Interviewer: The target is a cAMP phosphodiesterase from Synechococcales, and its site is a mostly helical surface mixing nonpolar, polar and charged side chains.

The target sequence is: MALPLLLAGGAAQAAPATQAEMNLYTRIAAVNVCISRTAGVDFDKSVAIAGETIAQLIQGQHQGQIQQVPGKTLTIEELRKGSINSAVLGAAEICPKSVPPEVMKKVEAALKQAGAKAPAPSK

The starting minibinder, 81 residues long, is: MVRFSDEEAREARKRLKKLMREVPLDQLKKMIEDLRMFYEETIEDGDMSETDKKTALILFQFFLKLYEEQYEKQKKKKKDR

Modelled complex:
Amino acid sequence: MALPLLLAGGAAQAAPATQAEMNLYTRIAAVNVCISRTAGVDFDKSVAIAGETIAQLIQGQHQGQIQQVPGKTLTIEELRKGSINSAVLGAAEICPKSVPPEVMKKVEAALKQAGAKAPAPSK
Amino acid sequence: MVRFSDEEAREARKRLKKLMREVPLDQLKKMIEDLRMFYEETIEDGDMSETDKKTALILFQFFLKLYEEQYEKQKKKKKDR
Repeated sequence: MALPLLLAGGAAQAAPATQAEMNLYTRIAAVNVCISRTAGVDFDKSVAIAGETIAQLIQGQHQGQIQQVPGKTLTIEELRKGSINSAVLGAAEICPKSVPPEVMKKVEAALKQAGAKAPAPSK
Repeated sequence: MVRFSDEEAREARKRLKKLMREVPLDQLKKMIEDLRMFYEETIEDGDMSETDKKTALILFQFFLKLYEEQYEKQKKKKKDR
């Protein structure tokens, strides 16, 4: 009964992470990566720190469930990989100079593939 | 709404401490200083919803606490030697 208050008193939690929550988690992870990189921390370590935090958050607050992957409880390993990938994508947007060139190449390729069409104009 | 229970914070802290063992004190200090700036800017951000702001502040505070604890631990070890 270490956490009876959260389970009993908070009957309306433990829902899958919404798209809005995932977007915010990604932005915060990316900010943390950029901060770590500016301080001189290795990129792999920077994204591991940010990714681990988000992965543990999703596991603990959302029971490993994300609305974008309905009906599946993601393992902590899957959450780490996804959270690191999100942190990389966010860092590539916020602080591209802090992201290794070969990683930037992979990000650009993934964005082209996800778009499946010409990039949208900047508006 | 995001809430870090004490148990969840403890588990995340264990793995994160391992990752941060190799981060030098000067880098930790820089990270703490910069993260505090983002924390303060988030408080004053008029474009964020109250829910998003609360979540962001909780996560920034979680990172800050981790970095400060590691910084103080490493600083204490150097002083004791």

Designer: Every structure and every effect on binding here is a computed prediction, with nothing measured. Mutations are always in the binder, and the parent is the best design so far.

Interviewer: What happens with D52E+L59I+Y67F?

Designer: Computed binding drops sharply. All three sit in helix 3. E52 only grazes target L24, where D52 packs, and I59 keeps leucine's partners. F67 meets target I49 but lacks the hydroxyl that hydrogen bonds to target N32. That loss may matter, though this step cannot isolate it.

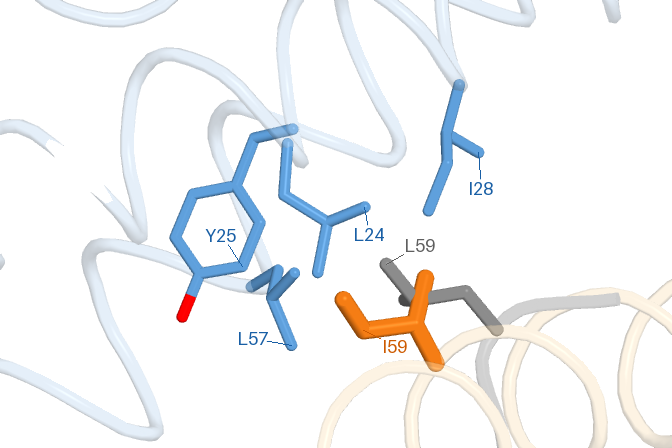
L59I is shown with target L24, Y25, I28 and L57, the old side chain gray, the new one orange and the target residues blue. Only one of the repeated predictions is pictured each time, with dashes for its possible hydrogen bonds; only those that persist from model to model count as bonds in the text.

Interviewer: And E22D, again on the starting design?

Designer: It is predicted to strengthen binding and becomes the parent. This loop residue keeps its salt bridge to target K45, while binder L19 gains a backbone hydrogen bond to that lysine. The shorter acid may draw the lysine closer.

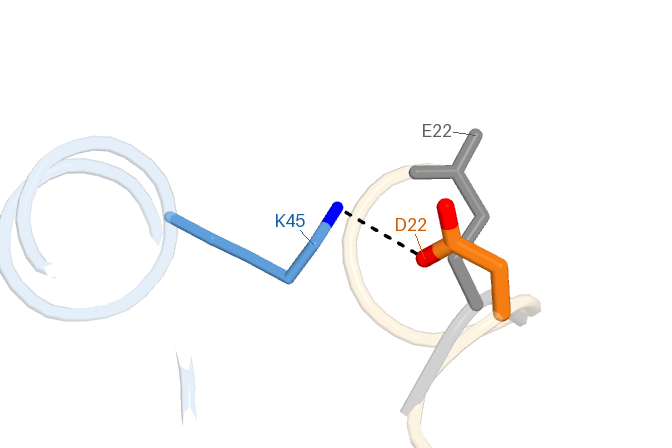
E22D is shown with target K45.

Interviewer: What does M1F do?

Designer: Computed binding goes down a long way, so the parent stays. Neither side chain at this terminal loop position holds a steady target contact, and binder L19 gains packing against target E52. The contacts do not explain the drop.

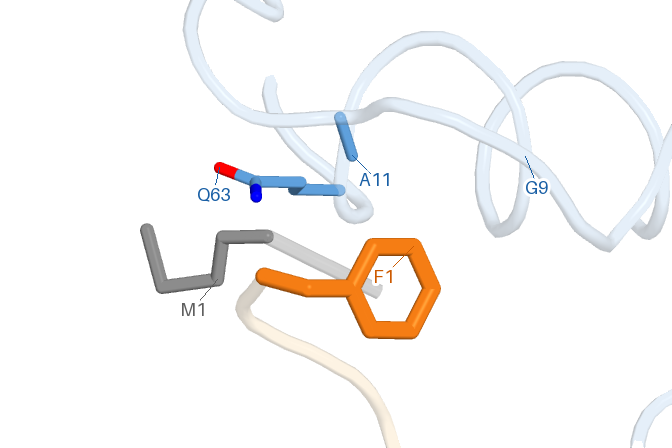
M1F is shown with target G9, A11 and Q63.

Interviewer: How about Y67H?

Designer: It is predicted to weaken binding greatly. In helix 3, Y67 rests against target N32 and hydrogen bonds to it; with histidine, the binder cannot be placed reliably. Histidine also forms hydrogen bonds, but may be too short here.

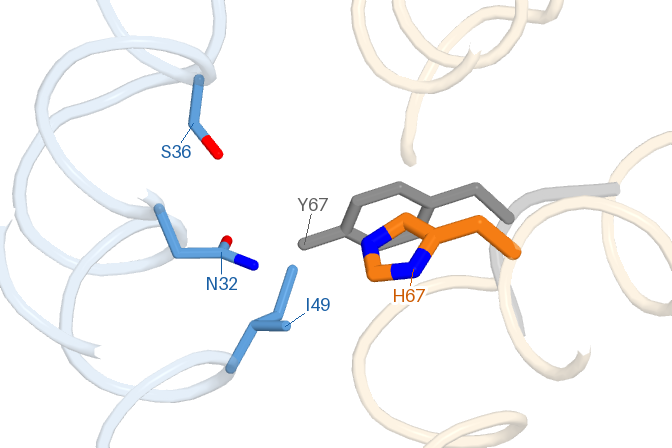
Y67H is shown with target N32, S36 and I49.

Interviewer: What about F4M+F38L+L59I?

Designer: Computed binding goes up, and all three carry forward. Loop residue M4 reaches target Q59, where the parent's F4 has no steady partner. In helix 2, L38 trades packing against target V31 for light contact with target V31 and I35. I59 adds target L24 to leucine's partners. Since L59I also appears in the losing first step, it cannot be credited alone.

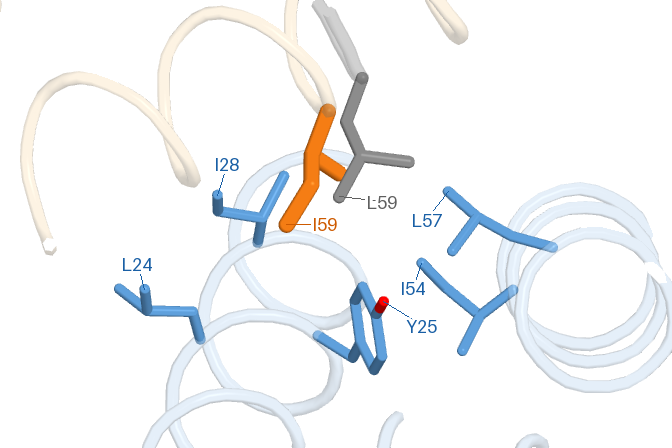
L59I is shown with target L24, Y25, I28, I54 and L57.

Interviewer: And M20A+I58R+F62Q+F63L?

Designer: This step is predicted to strengthen binding, giving a new parent. In helix 1, A20 only brushes target I49, which methionine packs against. In helix 3, position 58 has no steady contact either way, Q62 gives up target T53 and L57, and L63 keeps only target N32 and T53 from phenylalanine's wider reach. Meanwhile, binder A56 gains target I28 and binder Y67 gains target I49. Less bulk may let helix 3 settle better.

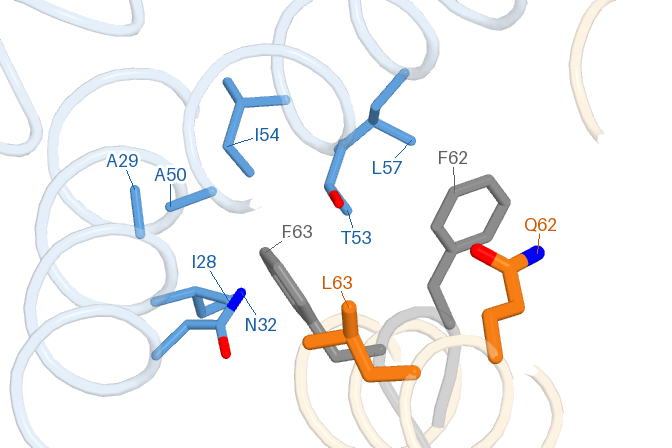
F63L and F62Q are shown with target residues including I28, N32, T53 and L57.

Interviewer: What comes of R13H+M31N+Y67H?

Designer: Computed binding falls steeply, and no dependable pose emerges. R13 in helix 1 has no steady contact, but M31 in helix 2 lies against target I35, S36, A39 and V41, a largely nonpolar patch. Asparagine probably suits it poorly, and Y67H is already costly alone on an earlier parent.

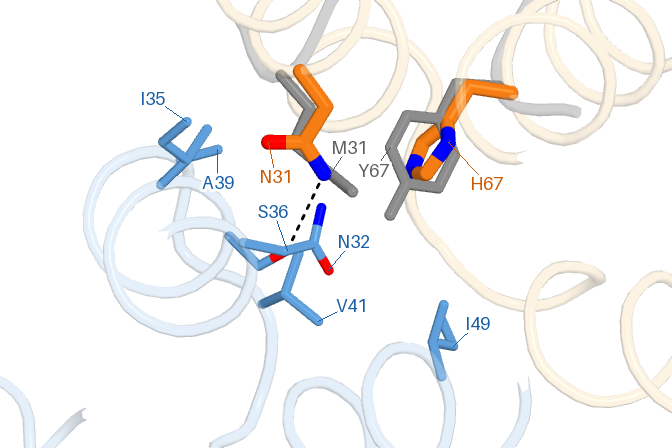
M31N and Y67H are shown with target N32, I35, S36, A39, V41 and I49.

Interviewer: How does L19F+F60I+L63I fare?

Designer: It is predicted to weaken binding severely, leaving the new contacts uncertain. In the parent, L19 in helix 1 meets target A48, I49 and E52. In helix 3, F60 meets target I28, and L63 meets target N32 and T53. The replacements are all nonpolar, which suggests that shape matters too.

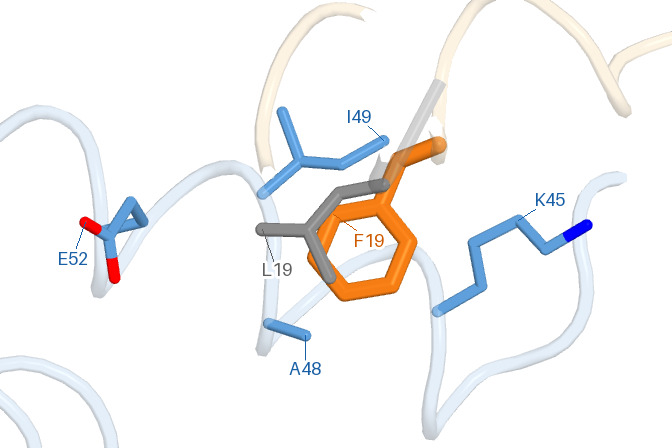
L19F is shown with target K45, A48, I49 and E52.

Interviewer: And A20I+Q27M+D52V?

Designer: Computed binding goes far down. I20 restores packing against target I49, and V52 still meets target L24. In helix 2, M27 keeps glutamine's packing but loses its hydrogen bond to the backbone of target G40. Binder A56 and L63 also lose target I28 and N32, respectively. Any of these losses could contribute.

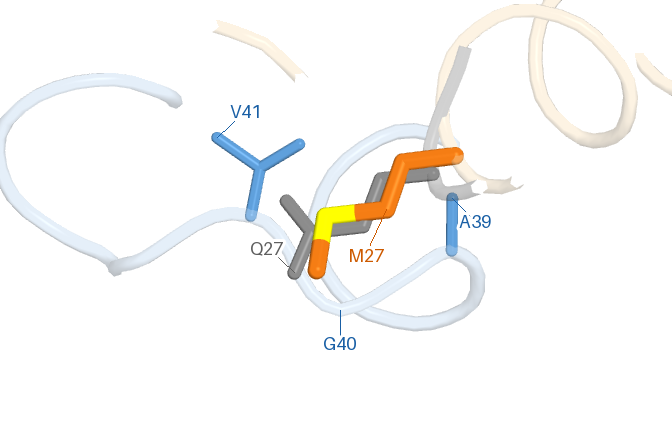
Q27M is shown with target A39, G40 and V41.

Interviewer: What about R15D+L19W+Q27M+I59N?

Designer: A large fall in computed binding follows, with no trustworthy pose. R15 in helix 1 forms a salt bridge with target E52, which aspartate would be expected to repel. W19 adds bulk, M27 removes the hydrogen-bonding amide, and N59 puts a polar group where isoleucine meets target I28 and L57. Their effects cannot be separated.

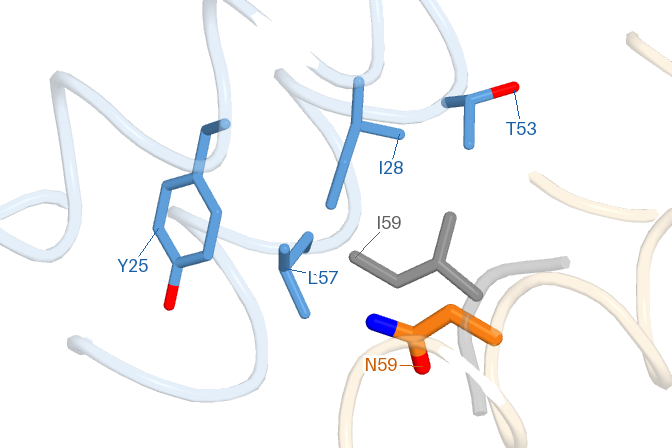
I59N is shown with target Y25, I28, T53 and L57, the variant laid onto the parent's pose.

Interviewer: Does V2L change anything?

Designer: Computed binding is essentially unchanged, so the parent keeps V2. Valine in this loop has no steady contact, and leucine merely grazes target Q63, apparently too little to matter.

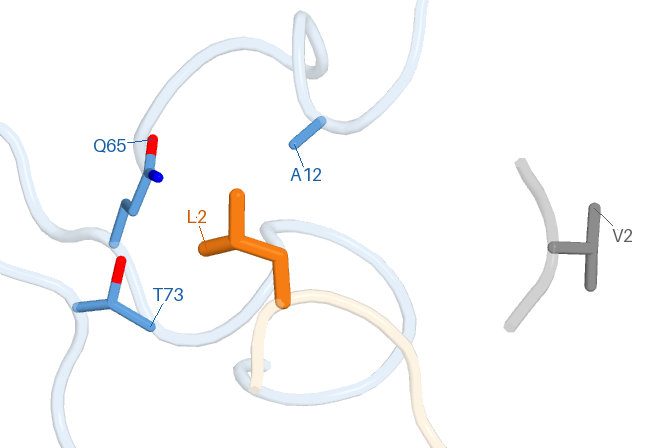
V2L is shown with target A12, Q65 and T73, the old binder laid onto the new pose.

Interviewer: And M31N by itself?

Designer: It is predicted to weaken binding greatly. Methionine's contacts with target I35, S36, A39 and V41 disappear, asparagine finds no steady partner, and the binder adopts a different pose. This suggests that the long nonpolar side chain anchors helix 2.

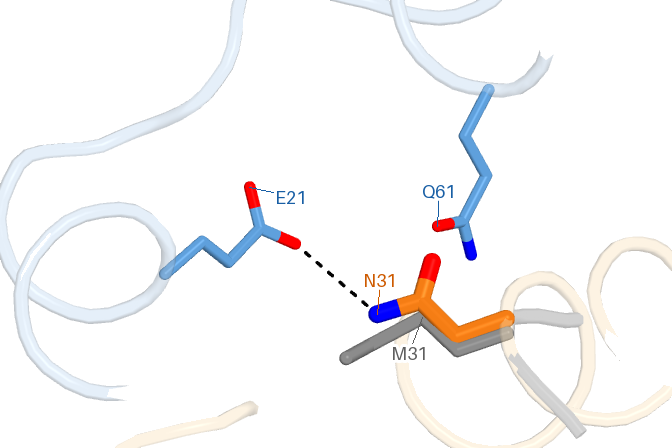
M31N is shown with target E21 and Q61, the old binder laid onto the new pose.

Interviewer: What happens with A12L+L16F+M48Y?

Designer: Computed binding drops heavily, and the binder's placement becomes uncertain. In the parent's helix 1, A12 sits against target Q56, and L16 against target E52 and Q56. Binder M48, in a loop, just brushes target L24. Every replacement is larger, so crowding is a plausible cause.

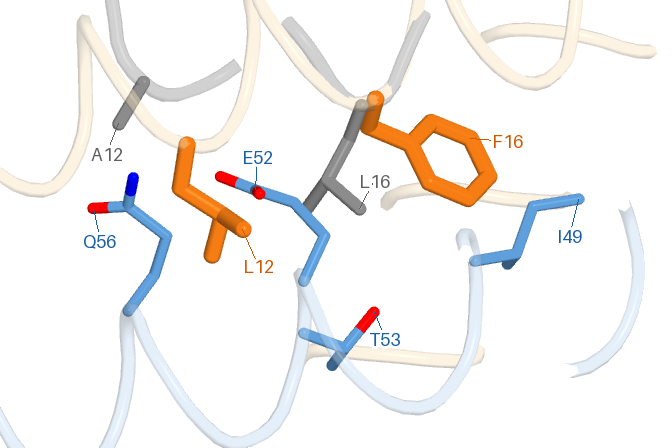
A12L and L16F are shown with target I49, E52, T53 and Q56.

Interviewer: How about A12S+D52W+T55V+Y67L?

Designer: Together they are predicted to weaken binding sharply, with no reliable pose to inspect. S12 adds a hydroxyl beside target Q56, while W52 and V55 replace polar residues that rest on target L24. L67 cannot make tyrosine's hydrogen bond to target N32, a likely contributor given Y67H.

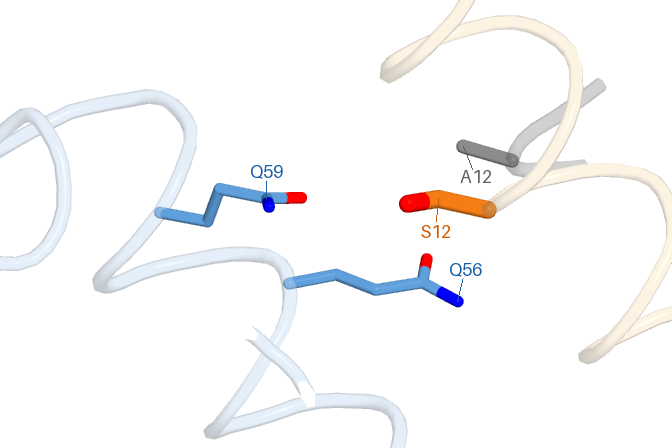
A12S is shown with target Q56 and Q59.

Interviewer: And A12V+L38T+A56V+L63Y?

Designer: Computed binding goes down steeply. V12 adds target I76, V56 adds target L24, and Y63 adds target I28 and A50, hydrogen bonding to the latter's backbone. However, T38 only skims target V31, where leucine packs, and binder M31 loses target A39. Added bulk may loosen helix 2; new contacts alone do not ensure better predicted binding.

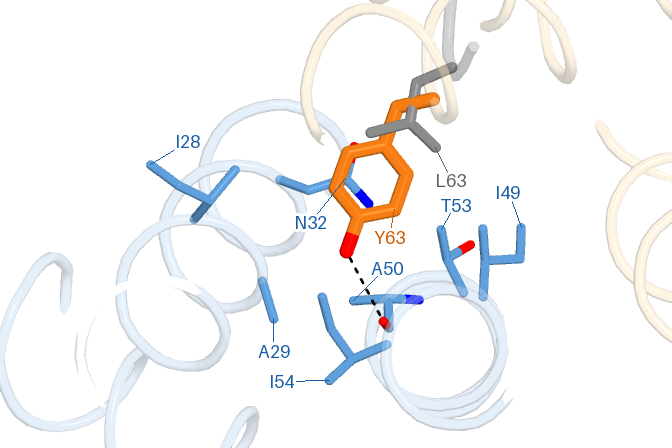
L63Y is shown with target residues including I28, N32, A50 and T53.

Interviewer: What does A20E+A56V+F60E do?

Designer: It is predicted to weaken binding greatly. The pose shifts, position 20 loses its light touch on target I49, and positions 56 and 60 both leave target I28. Binder L63 and Y67 lose some packing too. Placing charges against nonpolar isoleucines is probably costly, though V56 may contribute.

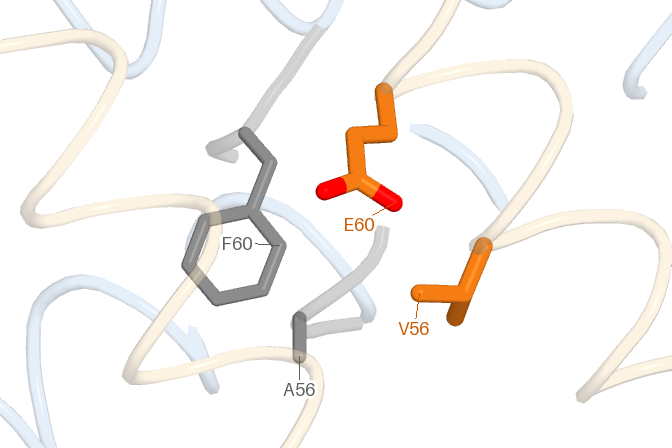
A56V and F60E are shown with the old binder laid onto the new pose and no target residue near enough to draw.

Interviewer: Which design is best overall?

Designer: The parent from the sixth step, carrying F4M+M20A+E22D+F38L+I58R+L59I+F62Q+F63L. It is predicted to bind far more strongly than the start, with a confidently modelled interface.

Its sequence is: MVRMSDEEAREARKRLKKLARDVPLDQLKKMIEDLRMLYEETIEDGDMSETDKKTALRIFQQLLKLYEEQYEKQKKKKKDR

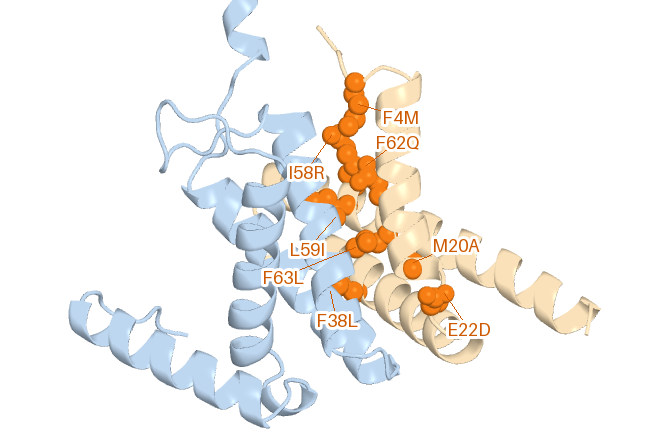
The final complex is shown with the target pale blue, the binder pale orange and the side chains that differ from the start as orange spheres.

Interviewer: So what does this target want from a binder?

Designer: The predictions most clearly favor methionine at 31, against target I35, S36, A39 and V41, and tyrosine at 67, hydrogen bonding to target N32. Single mutations support both. They also favor aspartate over glutamate at 22, although its salt bridge is not among the final contacts.

Combined steps give more tentative preferences: arginine at 15 for target E52, glutamine at 27 for the backbone of target G40, alanine at 12, and leucines at 16, 19, 38 and 63. Nonpolar binder residues A56, I59 and F60 gather around target I28.

The predictions disfavor polar or charged replacements on those nonpolar patches, loss of the hydrogen-bonding groups at 27 and 67, and extra bulk where helices 1 and 3 lie against the target. They also disfavor phenylalanine at position 1, for reasons the contacts do not reveal.